# Editing a minibinder against a bacterial GIY-YIG protein

A tyrosine flanked by lysines stands out on one helix of the target, a bacterial GIY-YIG domain-containing protein. The starting design, a 64-residue minibinder, gathers nonpolar side chains around its ring.

Target sequence: MSVFTTYILQSLKDDKFYIGSTDNFDKRLNKHNKGYSRYTKNRGPFKVVYKELFNTRSEAKKREYYLKSLKSRKAIIKLITQNGGFV

Starting binder sequence: QTEREEFIEFFKQQPGFSERMATFFVGTMEAIEEADVPFDTDTFEIVQAALARIKAEEEAEANQ

Predicted complex (target, then binder):
Amino acid sequence: MSVFTTYILQSLKDDKFYIGSTDNFDKRLNKHNKGYSRYTKNRGPFKVVYKELFNTRSEAKKREYYLKSLKSRKAIIKLITQNGGFV
Amino acid sequence: QTEREEFIEFFKQQPGFSERMATFFVGTMEAIEEADVPFDTDTFEIVQAALARIKAEEEAEANQ
Repeated sequence: MSVFTTYILQSLKDDKFYIGSTDNFDKRLNKHNKGYSRYTKNRGPFKVVYKELFNTRSEAKKREYYLKSLKSRKAIIKLITQNGGFV
Repeated sequence: QTEREEFIEFFKQQPGFSERMATFFVGTMEAIEEADVPFDTDTFEIVQAALARIKAEEEAEANQ
């Protein structure tokens, strides 16, 4: 049974946030931290600051879009601190 | 297509979103995903500036 994950990573290098979703979080995180992703290659290492699980790809994608619609770092930080980073 | 319509309906109901803003946002997210472009700080700022422009245009129209 597939579990879909919406996540926020924070670069330990520049503190910037990266938002995504995936059907295999362990594989995706490993790819980012090993520098195999073109767009995160020079920006690691990363820590997981938010992780939320869904039963469908559509729900995870909708949540990903919602997180990307937030207007500020303050809104992202508030979400992270209020939820402990995990749901 | 049905997923797109569902997402647009969801976003137009969010605080600070209009139908025009929601349509633009969902279309932009789809284009970014299709192009396999990461959503980083630069992309975030571009998208937010475009949404703010749409909102300002709607406010100007409402004040006519």

All structures and outcomes here are computed, so experiments could tell a different story.

That tyrosine is target Tyr65, and binder Phe7, Phe11, Phe25 and Met29 lie against it. Further along the binder, a loop and the third helix reach target Tyr39 and the stretch from Lys68 to Lys71. Every edit is made to the binder, and each design is compared with the current lead, the best design so far.

## D40N and F44H

Binder Asp40, in the loop, has no steady partner, while Phe44, in helix 3, rests on target Leu70 and Lys71. With D40N and F44H, would you expect a stronger or weaker binder?

Stronger, by prediction, and this design becomes the current lead. Asn40 meets target Tyr18, and His44 touches target Ser72 and hydrogen-bonds to the Leu70 backbone. Binder Pro38 also reaches target Tyr18, while binder Phe39 and Thr41 form backbone hydrogen bonds with target Ile19 and Phe17, respectively. This pairing with the target strand may explain the gain, though neither edit can be credited alone.

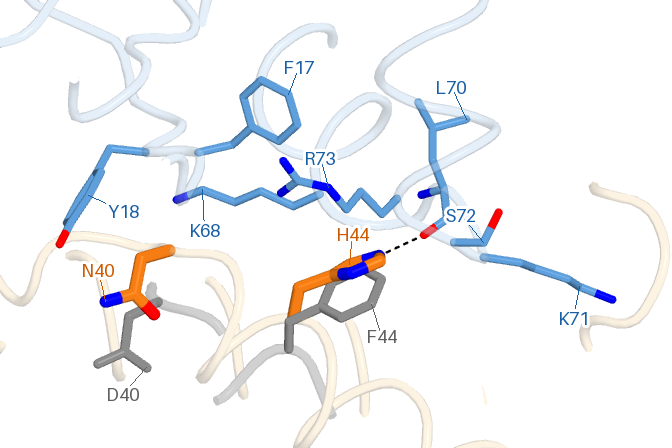
D40N and F44H near target Tyr18, Leu70 and Ser72, with old side chains in gray, new ones in orange and target residues in blue. Here and below, any dashes link polar atoms that lie close in one sampled model; a bond that most other predictions lack is treated as absent in the text.

## F11Y

Binder Phe11, in helix 1, lies against target Tyr65 and Tyr66. Does F11Y favor or disfavor binding?

It is predicted to disfavor binding strongly, and the current lead stays. The binder cannot be placed reliably, so its new contacts are unknown. Perhaps the added hydroxyl finds neither room nor a partner among these rings.

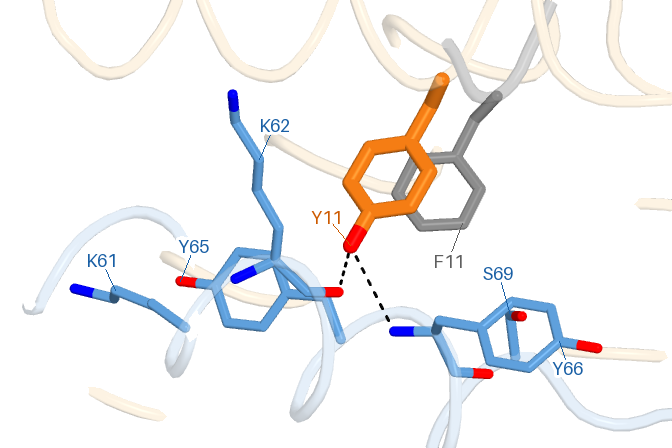
F11Y with target Tyr65, Tyr66 and Ser69.

## F39Y and H44F

Binder Phe39 touches target Ile19 and Lys68, and binder His44 bonds to the target Leu70 backbone. Would F39Y with H44F damage the interface?

Yes, predicted binding suffers greatly, and both edits are dropped. Tyr39 bonds to the target Lys68 backbone but stops packing against Ile19. Phe44 covers target Leu70 through Ser72, but its ring cannot make histidine's hydrogen bond. Binder Pro38 and Asp42 also leave target Tyr18 and Lys16. Either edit could be responsible.

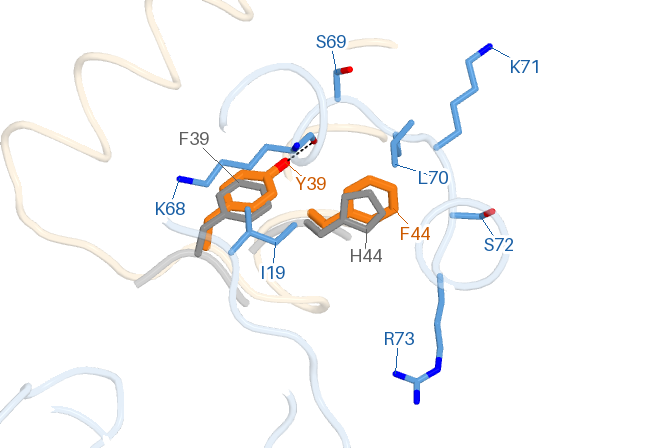
F39Y and H44F with target Ile19, Lys68, Leu70 and Ser72.

## F25T

Binder Phe25, in helix 2, spans target Tyr65, Lys68 and Ser69. Would you call the F25T design a stronger or weaker binder?

Far weaker, by prediction, so it is set aside. No dependable bound arrangement emerges. A short, branched threonine probably cannot cover the surface that the ring does.

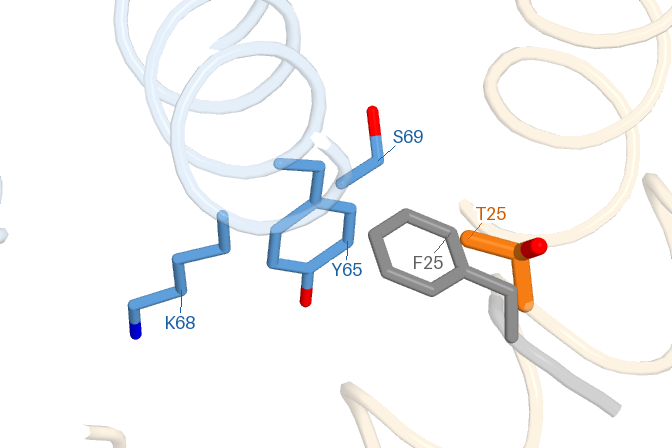
F25T with target Tyr65, Lys68 and Ser69.

## N40Q

Binder Asn40 sits against target Tyr18. Does N40Q, which lengthens the side chain by one carbon, favor or disfavor binding?

It does neither: predicted binding is about the same, and Asn40 stays. Gln40 only grazes target Tyr39, and the backbone pairing with target Phe17 and Ile19 disappears, while binder His44 gains contact with target Lys71. The contacts do not readily explain why those losses cost so little.

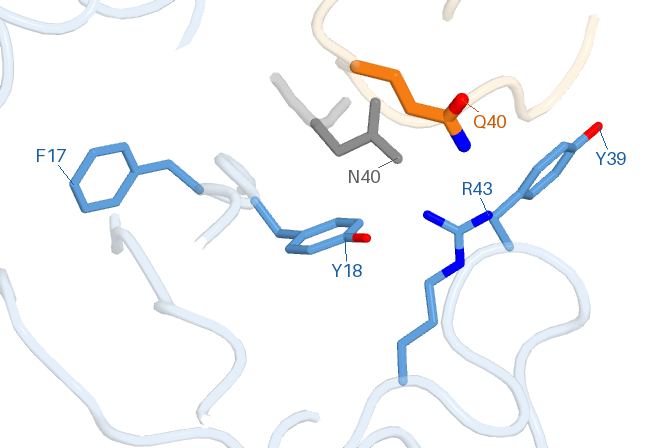
N40Q with target Phe17, Tyr18 and Tyr39.

## F7Y and F10W

In helix 1, binder Phe7 lies across target Lys61, Lys62 and Tyr65, and binder Phe10 touches that same Lys62. Would F7Y with F10W harm the interface?

Yes, binding is expected to suffer, and neither edit is kept. Tyr7 retains its partners and Trp10 adds target Tyr66. However, binder Glu3 loses its salt bridge to target Lys61, binder Phe39 loses its bond to target Ile19, and binder Glu33 approaches the like-charged target Glu64. One or both larger rings may shift the whole binder.

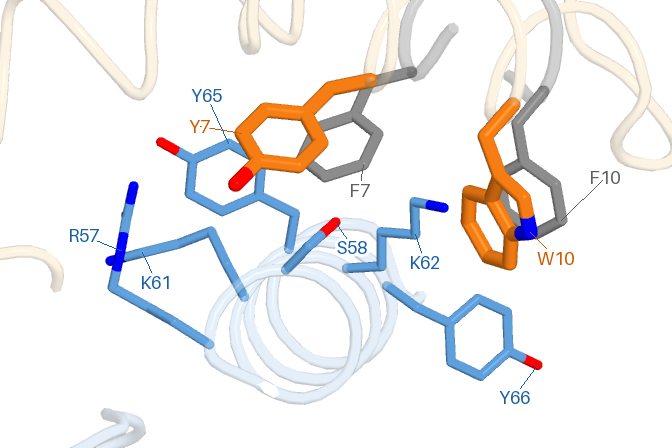
F7Y and F10W with target Lys61, Lys62, Tyr65 and Tyr66.

## F7Y and F39M

Binder Phe7 rests on the target helix around Lys62, while binder Phe39 bridges target Ile19 and Lys68. Would F7Y with F39M give a stronger or weaker binder?

Much weaker, as modeled, and the current lead stands. The binder's placement is too uncertain to read contacts from. Disturbing separate parts of the interface at once may be too much, but the effects cannot be separated.

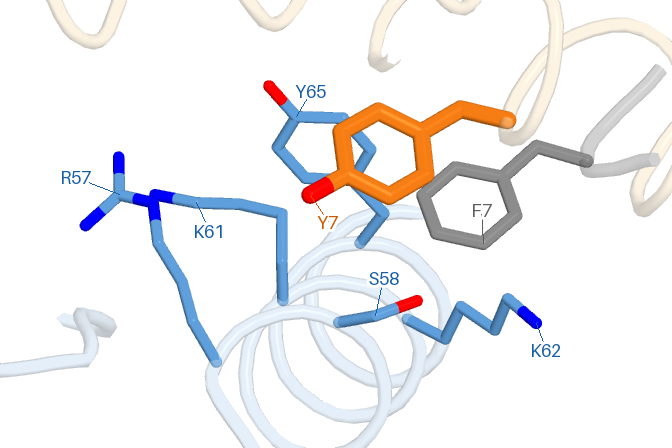
F7Y with target Lys61, Lys62 and Tyr65.

## F7Y and M29W

Binder Phe7 and Met29 both touch target Tyr65, and Met29, in helix 2, also reaches target Lys68. Does F7Y with M29W favor or disfavor binding?

The pair strongly disfavors predicted binding and is discarded. Both new rings keep the old partners, but binder Glu33 loses its hydrogen bond to target Tyr65 and nears target Glu64, and binder Glu3 parts from target Lys61. Crowding is a plausible cause. F7Y recurs in these setbacks, though always alongside another edit.

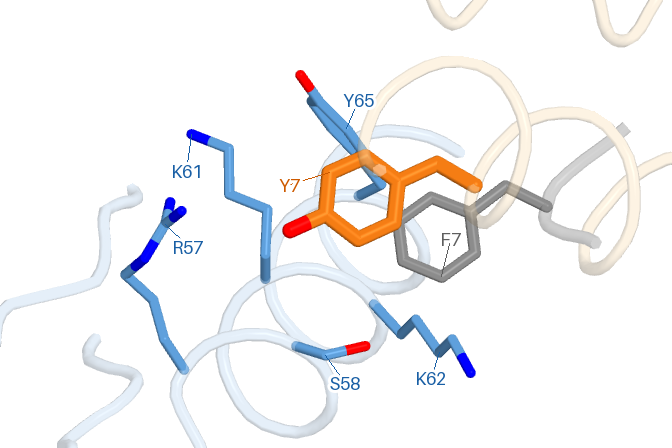
F7Y with target Ser58, Lys61, Lys62 and Tyr65.

## E33V and P38A

Binder Glu33, in helix 2, forms a salt bridge with target Lys61 and a hydrogen bond with Tyr65. Binder Pro38, in the loop, touches target Tyr18 and Tyr39. Would E33V with P38A damage the interface?

Yes, computed binding suffers, so the current lead is unchanged. Val33 merely brushes target Tyr65, and Ala38 keeps only target Tyr39. The cost could come from the lost polar bonds, the reduced loop packing or both.

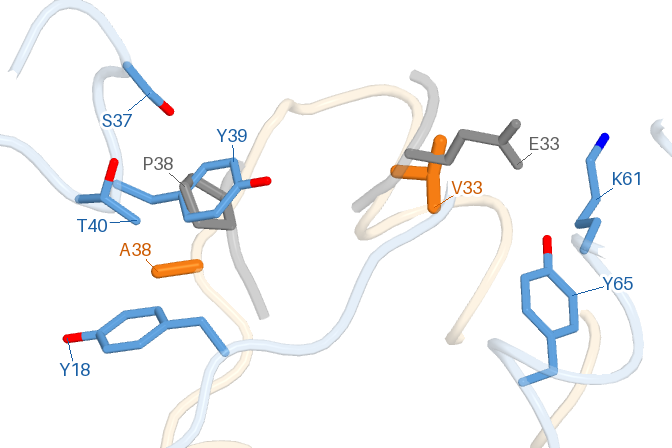
E33V and P38A with target Tyr18, Tyr39, Lys61 and Tyr65.

## F39R

Binder Phe39 pairs its backbone with target Ile19 and sets its ring against Ile19 and Lys68. If F39R were made, would the binder be stronger or weaker?

Weaker, by prediction, and Phe39 stays. Arg39 touches target Tyr39 and Lys68 but abandons Ile19, and neighboring binder residues let go of target Tyr18 and Lys16. A positive charge beside target Lys68 probably helps unseat the loop.

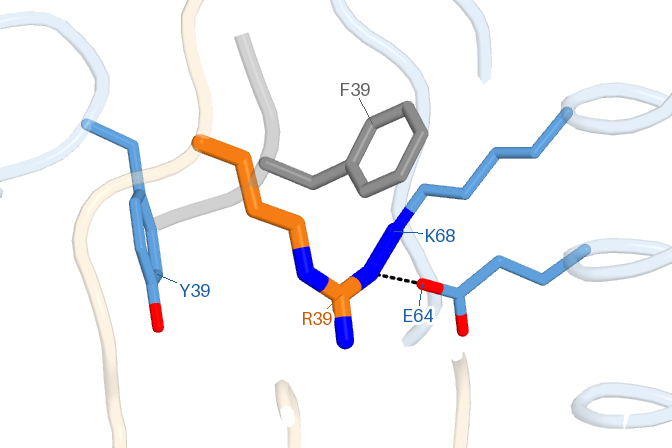
F39R with target Tyr39, Glu64 and Lys68, with the old binder laid onto the new pose.

## P38S

Binder Pro38 nestles against target Tyr18 and Tyr39. Does P38S favor or disfavor binding?

It disfavors modeled binding and is not kept. Like alanine before it, Ser38 retains target Tyr39 but loses Tyr18. Proline's ring likely offers a better surface to the aromatic side chains, and it may also stiffen the loop.

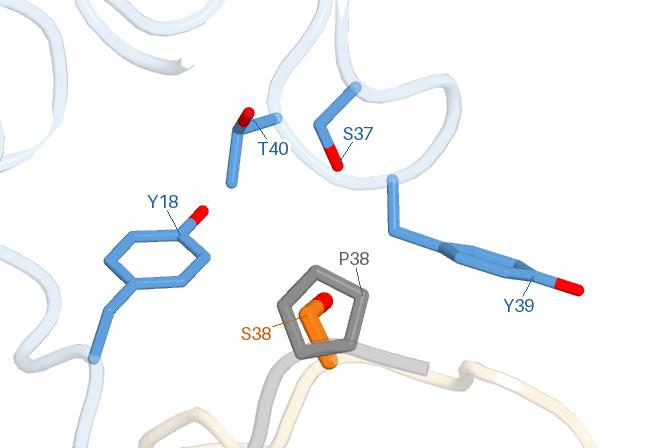
P38S with target Tyr18, Tyr39 and Thr40.

## E6V

Binder Glu6, in helix 1, forms a salt bridge with target Lys62 in the starting design but only skims it in the current lead. Would E6V damage the interface?

No, it is predicted to benefit binding, and this design becomes the current lead. Val6 makes no lasting contact with the target, so the contacts do not explain the gain. An effect within the binder itself is possible.

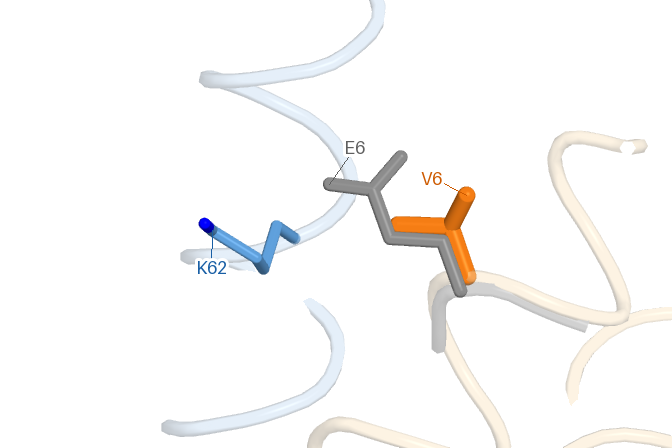
E6V with target Lys62.

## F39Y

Binder Phe39 still lies against target Ile19 and Lys68. Would F39Y on its own make a stronger or weaker binder?

Weaker, as computed, so the edit is dropped. Tyr39 keeps those contacts, and both it and binder His44 gain hydrogen bonds to the target Lys68 backbone. Meanwhile His44 leaves target Ser72, and binder Gln48 loses its bond to the target Leu70 backbone. The hydroxyl seems to rearrange nearby contacts at a net cost.

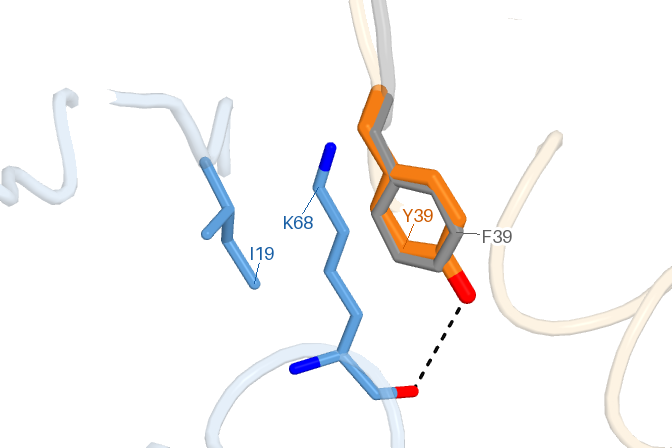
F39Y with target Ile19 and Lys68.

## T41D

Binder Thr41, at the start of helix 3, touches target Lys16 and hydrogen-bonds to the target Phe17 backbone through both its side chain and its backbone. Does T41D favor or disfavor binding?

It is expected to disfavor binding, and Thr41 stays. Asp41 gains a salt bridge with target Arg73 but loses the backbone pairing, and binder Asp42 slips off target Lys16. The new charge pair apparently does not repay a poorer fit along the strand.

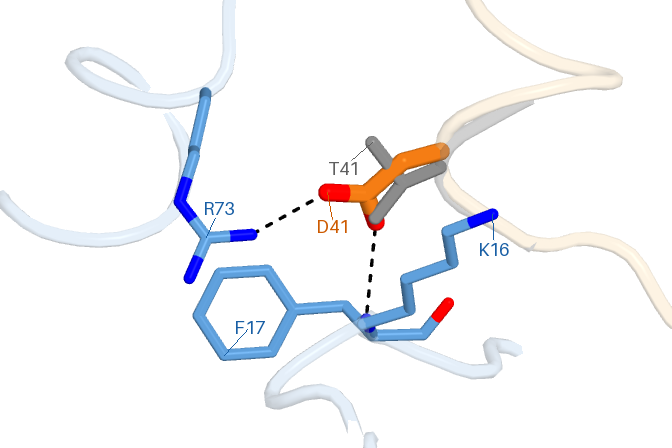
T41D with target Lys16, Phe17 and Arg73.

## E30F

Binder Glu30, in helix 2, makes only glancing contact with target Tyr65. Would E30F harm the interface?

Yes, predicted binding suffers badly, and the edit is left behind. Phe30 does settle against the tyrosine, but binder Glu3 loses its salt bridge to target Lys61 and binder Pro38 leaves target Tyr18. Another ring here may wedge the binder out of position.

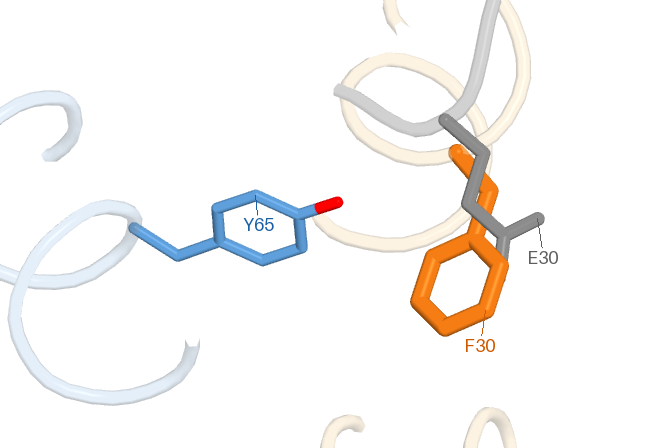
E30F with target Tyr65.

## N40D

Binder Asn40 contacts target Tyr18. If N40D restored the starting residue, would binding be stronger or weaker?

Weaker, by prediction, so Asn40 remains. Asp40 keeps target Tyr18 and adds a salt bridge to target Arg43, so the contacts do not account for the decline. Since glutamine is tolerated, this position seems to prefer a neutral amide, perhaps because a charged group is costlier to remove from water.

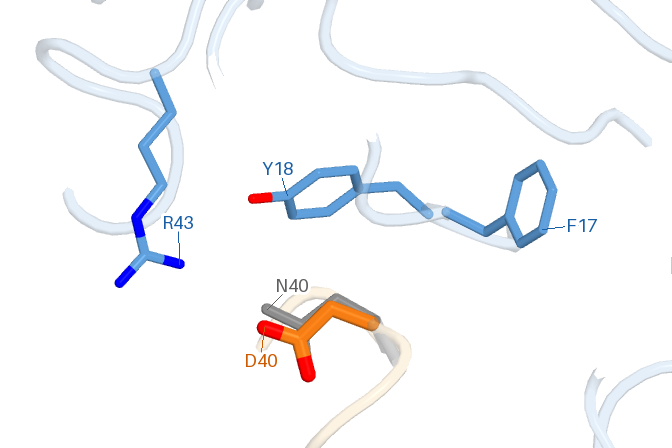
N40D with target Tyr18 and Arg43.

## F11M

In the current lead, binder Phe11 touches target Tyr65, Tyr66 and Ser69. Does F11M favor or disfavor binding?

It favors predicted binding, and this design becomes the current lead. Met11 touches only target Tyr65, but binder Phe10 now reaches target Tyr66 and binder Val26 reaches target Tyr65. Binder Glu3 moves its salt bridge from target Lys61 to Arg57. A flexible, nonpolar chain may let its neighbors settle closer, which also fits the poor result with the bulkier tyrosine.

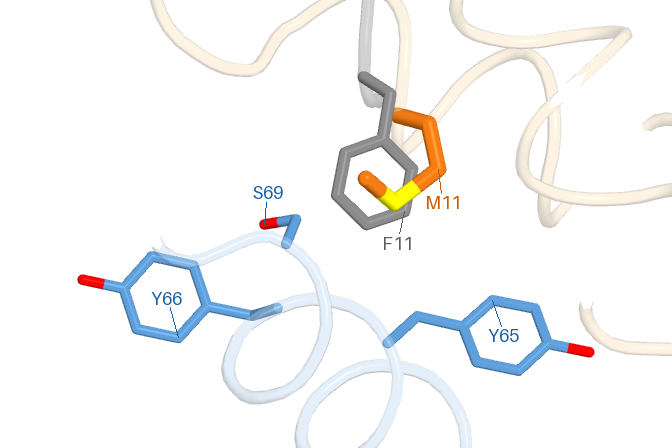
F11M with target Tyr65, Tyr66 and Ser69.

## F10E and F39Y

Binder Phe10 rests on target Lys62 and Tyr66, and binder Phe39 on target Ile19 and Lys68. Would F10E with F39Y damage the interface?

Yes, modeled binding suffers, and the current lead stands. Glu10 forms a salt bridge with target Lys62 but gives up Tyr66. Tyr39 keeps its packing, while binder His44 and Gln48 shift much as they do with F39Y alone. That edit is already unfavorable, so the effect of F10E is uncertain.

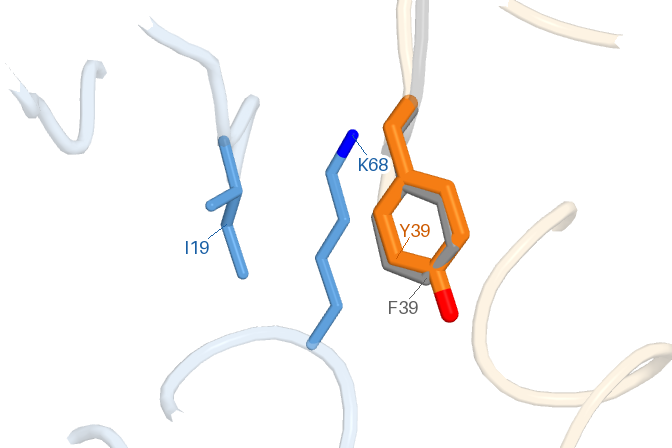
F39Y beside target Ile19 and Lys68.

## What this target wants from a binder

The best design overall carries E6V, F11M, D40N and F44H. It is predicted to bind far better than the starting design, with a confidently modeled interface.

Final binder sequence: QTEREVFIEFMKQQPGFSERMATFFVGTMEAIEEADVPFNTDTHEIVQAALARIKAEEEAEANQ

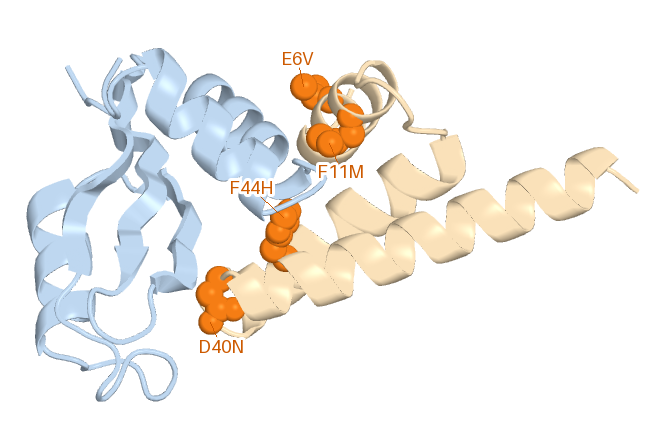
The whole final complex, with the target in pale blue, the binder in pale orange and the side chains changed by E6V, F11M, D40N and F44H as orange spheres.

Around target Tyr65, the predictions favor nonpolar side chains that fit without crowding: phenylalanine at binder positions 7, 10 and 25, and flexible methionine at 11 and 29. At the rim, binder Glu3 and Glu33 pair with target Arg57 and Lys61, while binder position 6 does better with valine than glutamate.

Along the target strand from Lys16 to Ile19, they favor binder Pro38, Phe39, a neutral amide at position 40 and Thr41. Beside the target loop around Leu70, binder His44 and Gln48 supply polar side chains that bond to the backbone.

The predictions argue against shrinking binder Phe25, adding a hydroxyl to the ring at 11 or 39, bringing more bulk against target Tyr65, or placing a positive charge beside target Lys68. They also disfavor aspartate at binder positions 40 and 41, even though each gains a salt bridge.